# A nanobody against a Clostridioides DUF6877 protein

A largely helical surface that mixes oily side chains with charged and polar ones poses a chemical problem: a binder must cover the former without stranding the latter away from water. Here that surface belongs to a DUF6877 domain-containing protein from Clostridioides, and the binder is a nanobody. Every structure and binding effect described here is computed, not measured.

Target sequence: MKNTGNKVEINNIRELNDALNKYDIPFGILSDVDRRICDWMATGGNEDDAYIKQQYRYVENFINRFCD

Starting nanobody: DVQLVESGGGLVQAGGSLRVSCAASGRISNVLSFGWFRQAPGKEREFVAAIKWYDGRTYYADSVKGRFTISRDSAKNTVYLQMNSLKPEDTAVYYCAASKSILIHRIEHLTENIYWGQGTQVTVSS

Structure prediction before any mutation:
């Protein structure tokens, strides 16, 4: 009965940024994700890489577990 | 609810230096990054430099690396851009930005979570 709301899906940076602004995400998580993504992009990576998609899943899992 | 006021723009000779400042006020506690963008006439606004507020890491556009330095004074909530070895192609309006969004250097991913100053003109004469 705890999972009665909508599930959040994040598939790109814009949707990630939208979710980070809609939900009350602890700043520690926000800054960790920001650092991981920015460091990856600085090495020539792109938003479709598996490492970046892991960050989407990380944020999704937090929201869906703690913001339901 | 973040207000940004730039200052320090002006006219400078090629090869010269100039420092622009950005004073921030309002609700900045969740700001991830402050940065500088610039826009020359007839061109799109482009990323110049950014600093992560939470750890001080800096990021630069390739065109300014080694010449420009972004820094902060957290006691004054102020961000600086020191511009050295200026070239005529650096002529632009320089905008301060504050972002609660990830990837400040990718302006197309920044929507209602980025705050802009009004800009300060930098003109580099040859």
């Amino acid at each position: 009965m705890k999972n009665t709301g909508n599930k959040v899906e994040i598939n790109n940076i814009r949707e990630l940024n939208d979710a980070l602004n809609k939900y009350d995400i602890p700043f520690g998580i926000l800054s960790d994700v920001d650092r991981r993504i920015c460091d990856w992009m600085a090495t020539g990576g792109n938003e479709d890489d598996a490492y970046i998609k892991q960050q989407y899943r990380y944020v999704e899992n937090f929201i869906n577990r703690f913001c339901d | 609810d973040v207000q940004l006021v730039e200052s320090g723009g002006g006219l400078v000779q090629a090869g010269g230096s100039l420092r622009v400042s950005c004073a921030a006020s309002g609700r900045i506690s969740n700001v991830l990054s402050f940065g500088w963008f610039r826009q020359a006439p007839g061109k799109e606004r482009e990323f110049v430099a950014a600093i992560k507020w939470y750890d001080g890491r800096t990021y630069y556009a390739d065109s300014v690396k080694g010449r420009f330095t972004i820094s902060r004074d957290s006691a004054k909530n102020t961000v600086y851009l020191q511009m050295n070895s200026l070239k005529p192609e650096d002529t632009a309006v320089y905008y301060c930005a504050a972002s609660k969004s990830i990837l400040i250097h990718r302006i197309e991913h920044l929507t209602e979570n980025i705050y802009w100053g009004q800009g300060t003109q930098v003109t580099v004469s040859s």

Numbering is sequential along each chain, with no antibody scheme. Residues are the nanobody's unless marked as the target's. Each mutant is compared with the working design, the best so far, which is replaced only by an improvement. Substitutions come in pairs, so their effects are hard to separate.

## I to H at position 102, T to S at position 111

Q: What do histidine and serine do in the CDR3 loop?

A: They make a much poorer predicted binder, with no reliable pose. I102 lies against target L20, V33, D34 and I37, and its backbone hydrogen-bonds to target N17. T111 only grazes target R14 and D18. A polar ring probably suits the oily patch under position 102 badly.

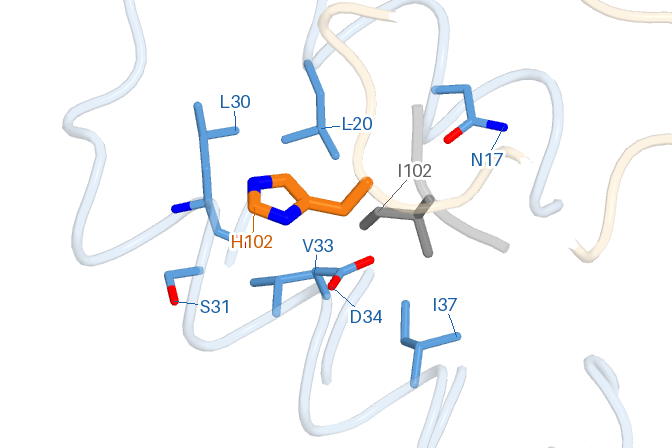
I to H at position 102 near target L20, V33 and I37, with the old side chain gray, the new one orange and target residues blue. The close-ups each come from a single predicted structure, whose polar contacts are dashed; some don't hold up in repeat predictions, and the text doesn't count them.

## Y to E at position 54, R to N at position 57

Q: How does CDR2 fare with glutamate and asparagine?

A: This mutant is a far poorer predicted binder, and its placement is uncertain. Y54 covers target F27 and S31 and hydrogen-bonds to target D34. R57 forms a salt bridge with target D39, though near the like-charged target R35. Removing a positive charge and adding a negative one plausibly clashes with those aspartates.

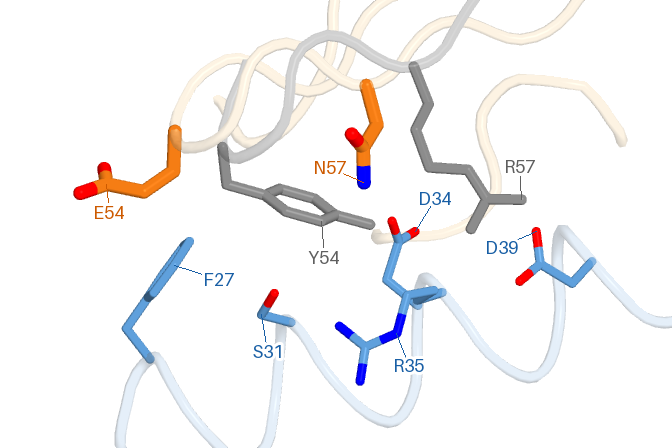
Y to E at position 54 and R to N at position 57, with target F27, D34 and D39.

## Y to F at position 54, R to Y at position 57

Q: What if both positions are aromatic?

A: The result is a poorer predicted binder without a dependable pose. Phenylalanine keeps the ring but lacks the hydroxyl for bonding to target D34, and tyrosine cannot form a salt bridge with target D39. Either loss could matter.

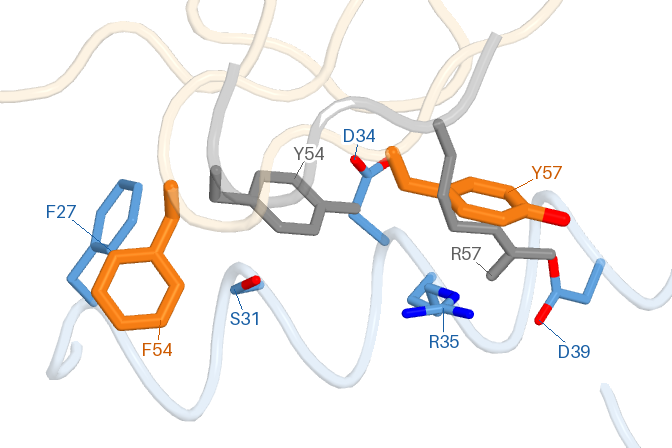
Y to F at position 54 and R to Y at position 57, with target D34, R35 and D39.

## Y to H at position 54, H to D at position 109

Q: How do histidine in CDR2 and aspartate in CDR3 compare?

A: They give a poorer predicted binder, again with uncertain geometry. Histidine may be too short to reproduce tyrosine's contacts, while aspartate puts a charge where H109 rests against the hydrophobic target I13.

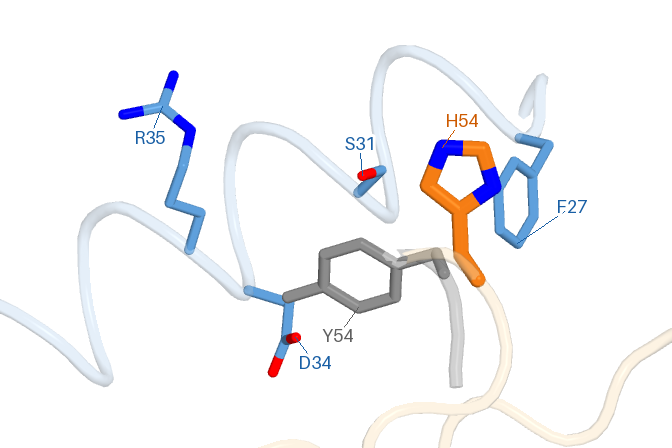
Y to H at position 54, with target F27, S31 and D34.

## L to F at position 32, R to F at position 57

Q: What comes of a phenylalanine each in CDR1 and CDR2?

A: A poorer predicted binder emerges, with no trustworthy pose. L32 nestles against target F27, L30 and D34. Phenylalanine preserves its oily character, whereas at position 57 it removes the charge paired with target D39, perhaps the greater cost.

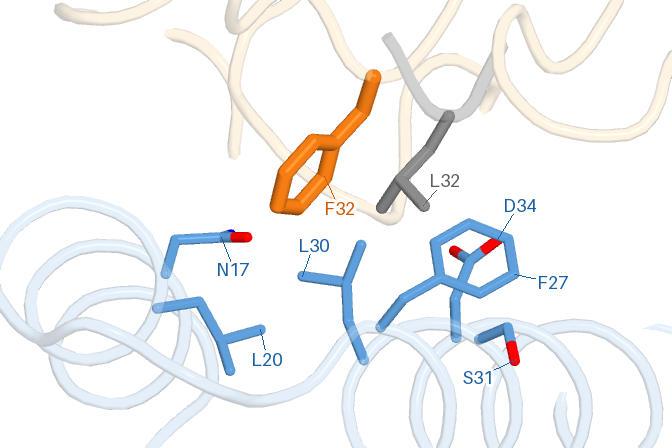
L to F at position 32, with target F27, L30 and D34.

## S to G at position 29, L to S at position 32

Q: What happens when two CDR1 side chains shrink?

A: The mutant is a much poorer predicted binder and cannot be placed reliably. S29 only brushes target F27, so the likelier cause is that a small, polar serine cannot cover target F27 and L30 as L32 does.

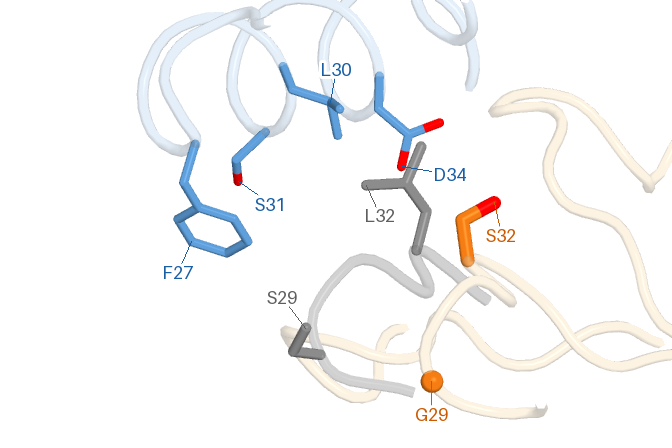
S to G at position 29 and L to S at position 32, with target F27 and L30.

## L to F at position 32, S to D at position 101

Q: How does phenylalanine fare alongside a CDR3 aspartate?

A: This is about as good a predicted binder as the working design, which stays. F32 meets target L30 and D34 but not target F27, and D101 largely gives up serine's contact with target N17. I102 leaves target I37, and N113 loses its hydrogen bond to target N21. Position 32 apparently can tolerate another hydrophobic side chain.

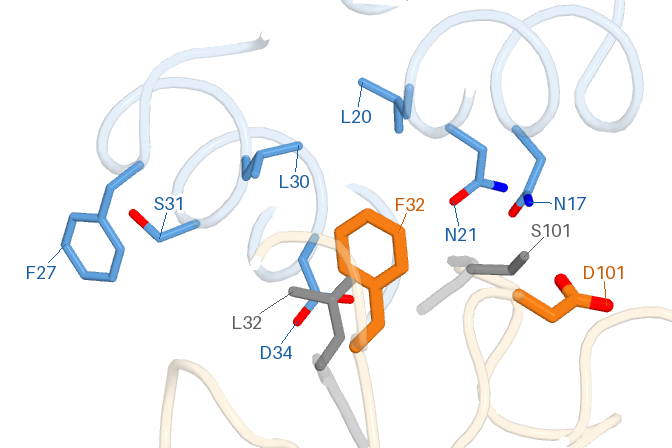
L to F at position 32 and S to D at position 101, with target N17, L30 and D34.

## L to Y at position 32, L to F at position 103

Q: What if two leucines become rings?

A: The pair yields a poorer predicted binder whose pose is unresolved. L103 sits among target I13, I37, C38 and M41. A rigid ring may crowd that spot, or tyrosine's hydroxyl may sit badly near target L30.

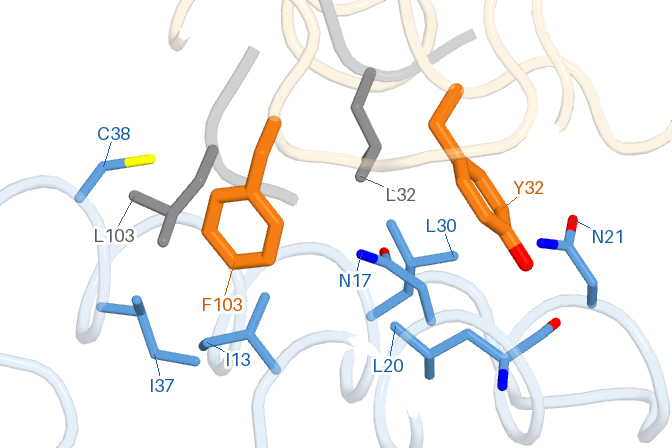
L to Y at position 32 and L to F at position 103, with target I13, L30 and I37.

## K to D at position 52, Y to M at position 59

Q: What do aspartate and methionine bring to CDR2?

A: They produce a far poorer predicted binder, with no settled pose. K52 forms a salt bridge with target D34, and both K52 and Y59 touch target C38. Reversing the charge probably turns attraction into repulsion, though losing the ring may contribute.

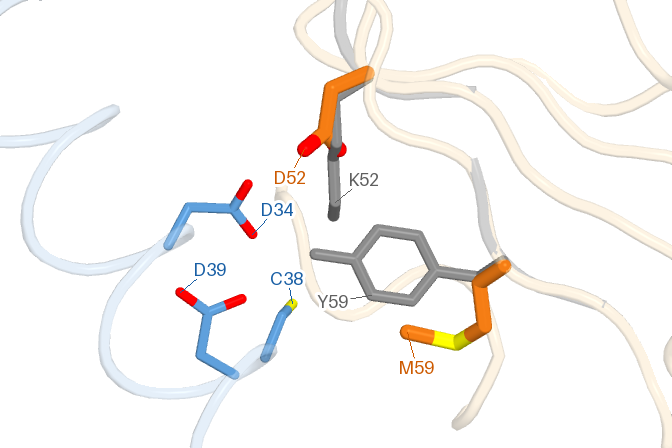
K to D at position 52 and Y to M at position 59, laid onto the earlier pose, with target D34 and C38.

## L to I at position 32, I to D at position 102

Q: How does a leucine isomer do when paired with an acid?

A: This too is a much poorer predicted binder of uncertain placement. Isoleucine changes position 32 mainly in shape. Aspartate looks more disruptive, bringing a negative charge to the oily patch beside target D34.

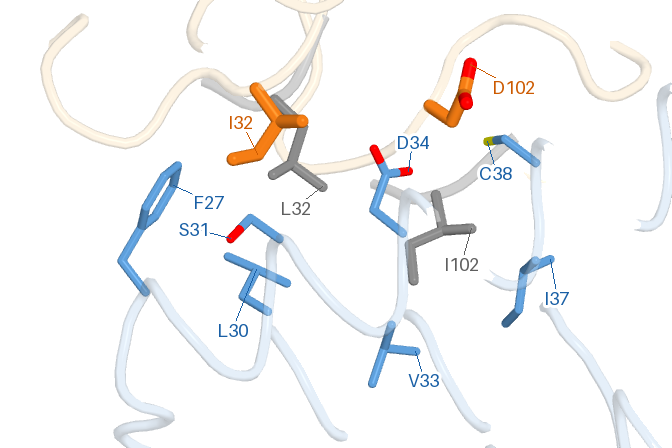
L to I at position 32 and I to D at position 102, laid onto the earlier pose, with target L30, V33 and D34.

## D to R at position 55, I to N at position 102

Q: What about arginine in CDR2 with asparagine in CDR3?

A: Together they make a far poorer predicted binder, lacking a reliable pose. D55 skims target R35, which arginine could repel. Asparagine, like histidine and aspartate before it, is polar, suggesting that position 102 needs hydrophobic bulk.

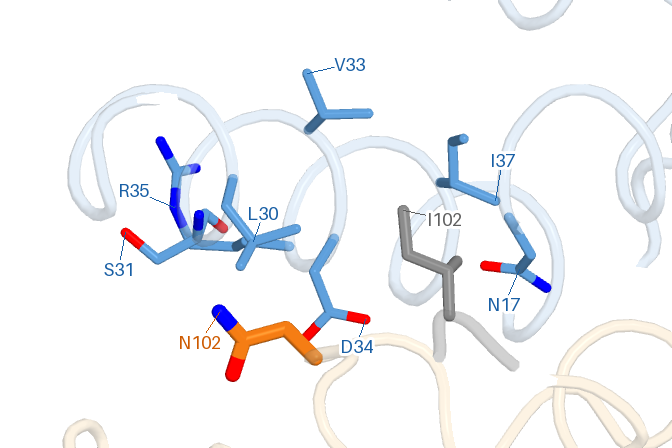
I to N at position 102, laid onto the earlier pose, with target V33, D34 and I37.

## N to R at position 30, I to P at position 104

Q: What do arginine in CDR1 and proline in CDR3 do?

A: The mutant is a better predicted binder and becomes the working design. N30 only grazes target F27, but the longer R30 hydrogen-bonds to the backbone of target I25, in a loop. P104 meets target M41, where I104 had no steady contact. Either gain may offset the loss of N113's hydrogen bond to target N21.

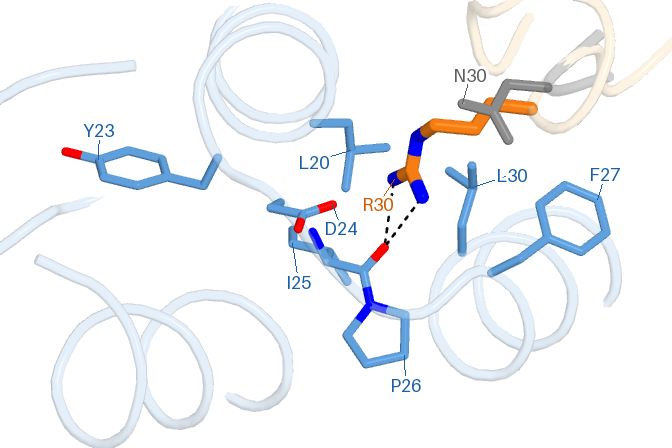
N to R at position 30, with target I25, P26 and F27.

## L to G at position 103, H to E at position 105

Q: How does CDR3 respond to glycine and glutamate?

A: It gives a better predicted binder, and both substitutions carry forward. L103 by now only brushes target D34 and C38, whereas G103 makes a backbone hydrogen bond to target D34. E105 gives up histidine's contact with target M41.

Elsewhere, L32 gains target S31, I102 trades target I37 for target L30, N113 regains target N21, and Y54 leaves target F27. Glycine's flexibility may let the loop resettle.

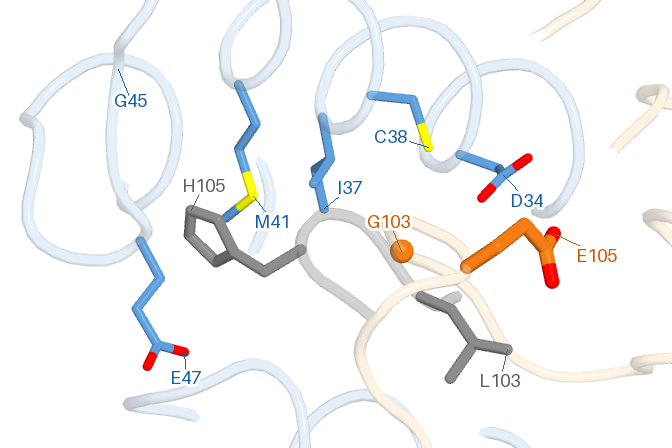
L to G at position 103 and H to E at position 105, with target D34, C38 and M41.

## S to N at position 29, Y to F at position 54

Q: What follows from adding an amide and removing a hydroxyl?

A: A poorer predicted binder results. Position 29 stays marginal to target F27. Y54 now hydrogen-bonds to target D34 and the backbone of target R35; F54 touches both, plus target C38, but makes neither bond. Positions 32 and 54 also lose target S31. The missing hydroxyl is the likeliest cause.

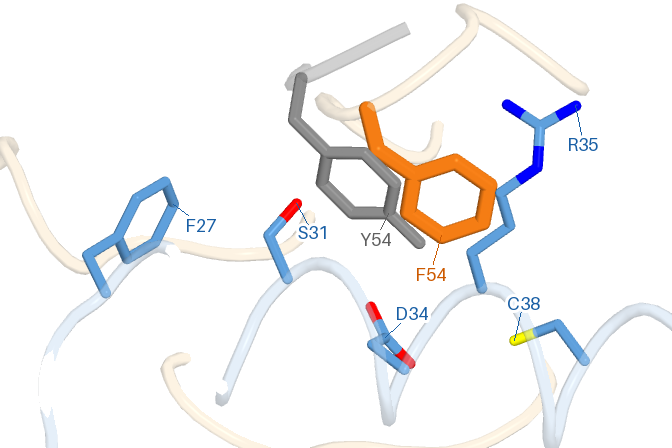
Y to F at position 54, with target D34, R35 and C38.

## P to M at position 104, R to Y at position 106

Q: What do methionine and tyrosine bring to CDR3?

A: This better predicted binder becomes the working design. Contact with target C38 and M41 passes from P104 to Y106, while M104, like the former R106, has no steady partner. A broad ring plausibly covers these sulfur-bearing side chains well.

K52 and Y59 also gain target C38, and Y54 recovers target F27. L32 leaves target S31, and G103 loses its backbone hydrogen bond.

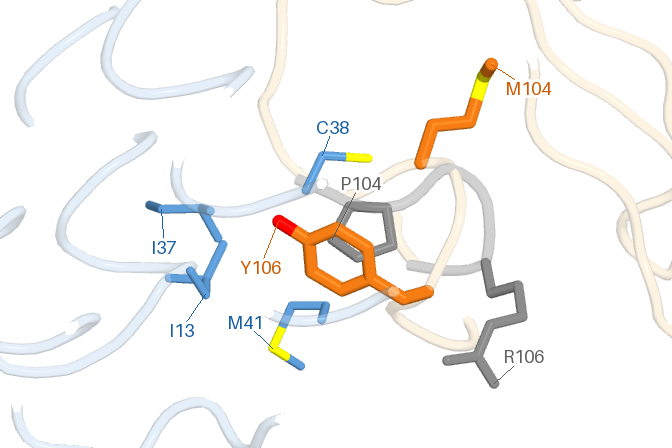
P to M at position 104 and R to Y at position 106, with target C38 and M41.

## L to P at position 32, Y to I at position 54

Q: How do proline in CDR1 and isoleucine in CDR2 fare?

A: They make a much poorer predicted binder, and the pose shifts. P32 keeps only target F27. I54 keeps target F27 and S31 but neither hydrogen bond. R30 leaves target F27, and K52 leaves target C38. Losing both positions' hold on target D34 probably outweighs the return of G103's bond to it.

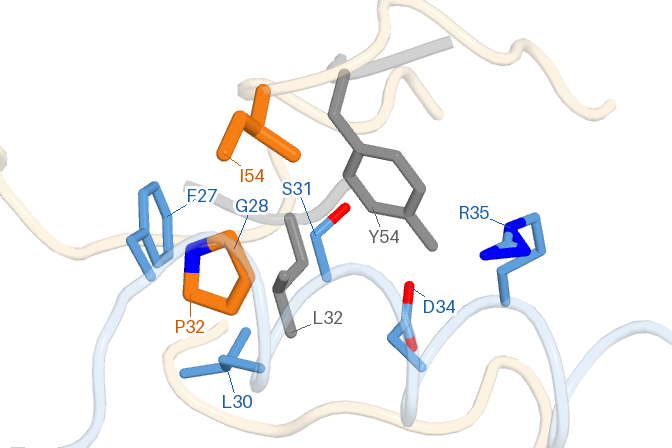
L to P at position 32 and Y to I at position 54, with target F27, S31 and D34.

## R to S at position 30, E to K at position 105

Q: What if CDR1 loses a positive charge and CDR3 gains one?

A: The outcome is a far poorer predicted binder. S30, probably too short, loses the bond to target I25 and most contact with target F27. K105 drops the contact E105 now has with target C38, and I107 leaves target I13. K52 and G103 gain contact with target D34, apparently without compensating.

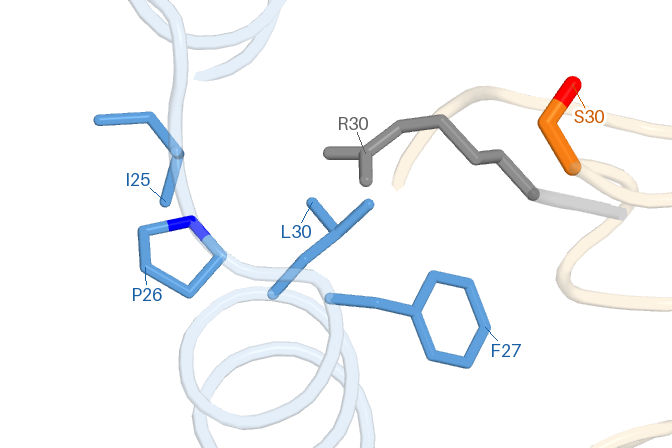
R to S at position 30, with target I25 and F27.

## R to Q at position 30, I to Q at position 107

Q: What happens with glutamine in both loops?

A: The mutant is a much poorer predicted binder. Q30 still lies against target F27 but misses the backbone of target I25, suggesting that arginine's reach or charge matters. Q107 still touches target I13, though a polar amide may suit it less. L32 regains target S31, and G103 bonds to target D34.

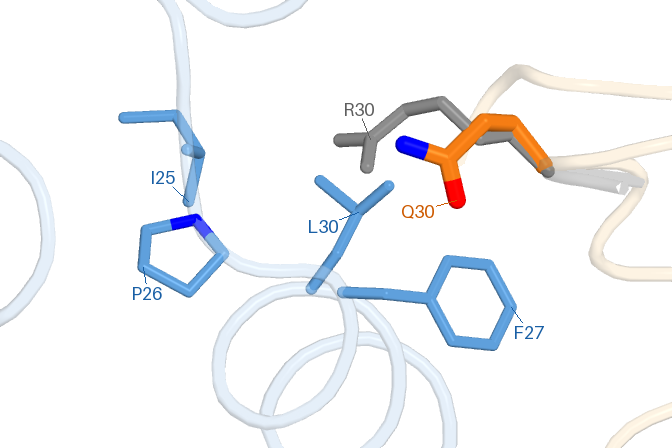
R to Q at position 30, with target I25 and F27.

## S to M at position 29, L to S at position 32

Q: What if one CDR1 side chain grows while another shrinks?

A: This yields a far poorer predicted binder with a shifted pose. Neither residue at position 29 has a steady contact. S32 abandons target F27 and L30 and only grazes target D34. R30 slips from target I25 and F27 to target L30, and K52 leaves target C38, although G103's bond returns. L32 seems to help hold CDR1 in place.

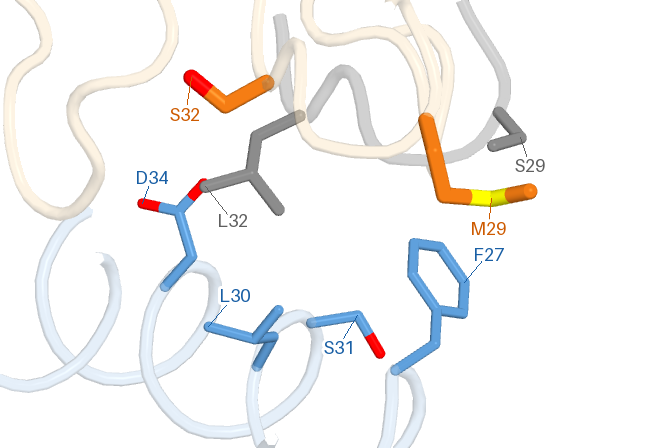
S to M at position 29 and L to S at position 32, with target F27, L30 and D34.

## The final design

The best design carries R30, G103, M104, E105 and Y106. It is a far better predicted binder than the start, and its interface is modelled with confidence.

Final sequence: DVQLVESGGGLVQAGGSLRVSCAASGRISRVLSFGWFRQAPGKEREFVAAIKWYDGRTYYADSVKGRFTISRDSAKNTVYLQMNSLKPEDTAVYYCAASKSIGMEYIEHLTENIYWGQGTQVTVSS

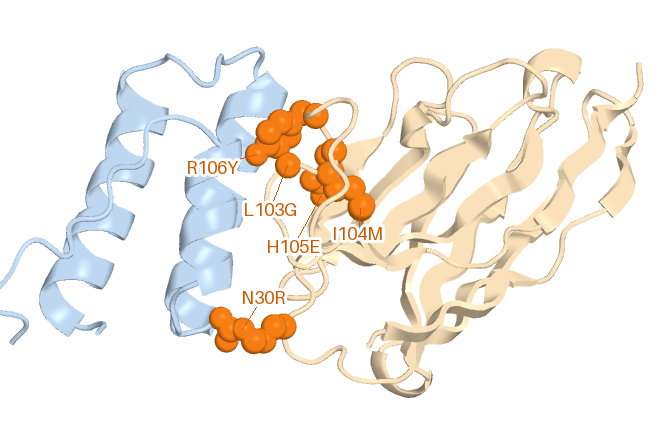
The final complex, with the target pale blue, the nanobody pale orange and side chains that differ from the start as orange spheres.

## What this target wants

The predictions favor hydrophobic cover in three places: leucine at position 32 over target F27 and L30, isoleucine at 102 against target L16, L20 and V33, and tyrosine at 106 over target C38 and M41. I107 adds contact with target I13.

They also favor well-placed polar partners: a long arginine at position 30 for the backbone of target I25, K52 and the Y54 hydroxyl for target D34, and R57 and Y59 for target D39. N113 and the I102 backbone bond to target N21 and N17. Glycine suits position 103, although its bond to target D34 also appears in much poorer predicted binders.

With the caution that every substitution had a partner, the predictions argue against polar residues at position 102, serine or proline at 32, replacing Y54, shortening R30, and removing the positive charges that face the target's aspartates.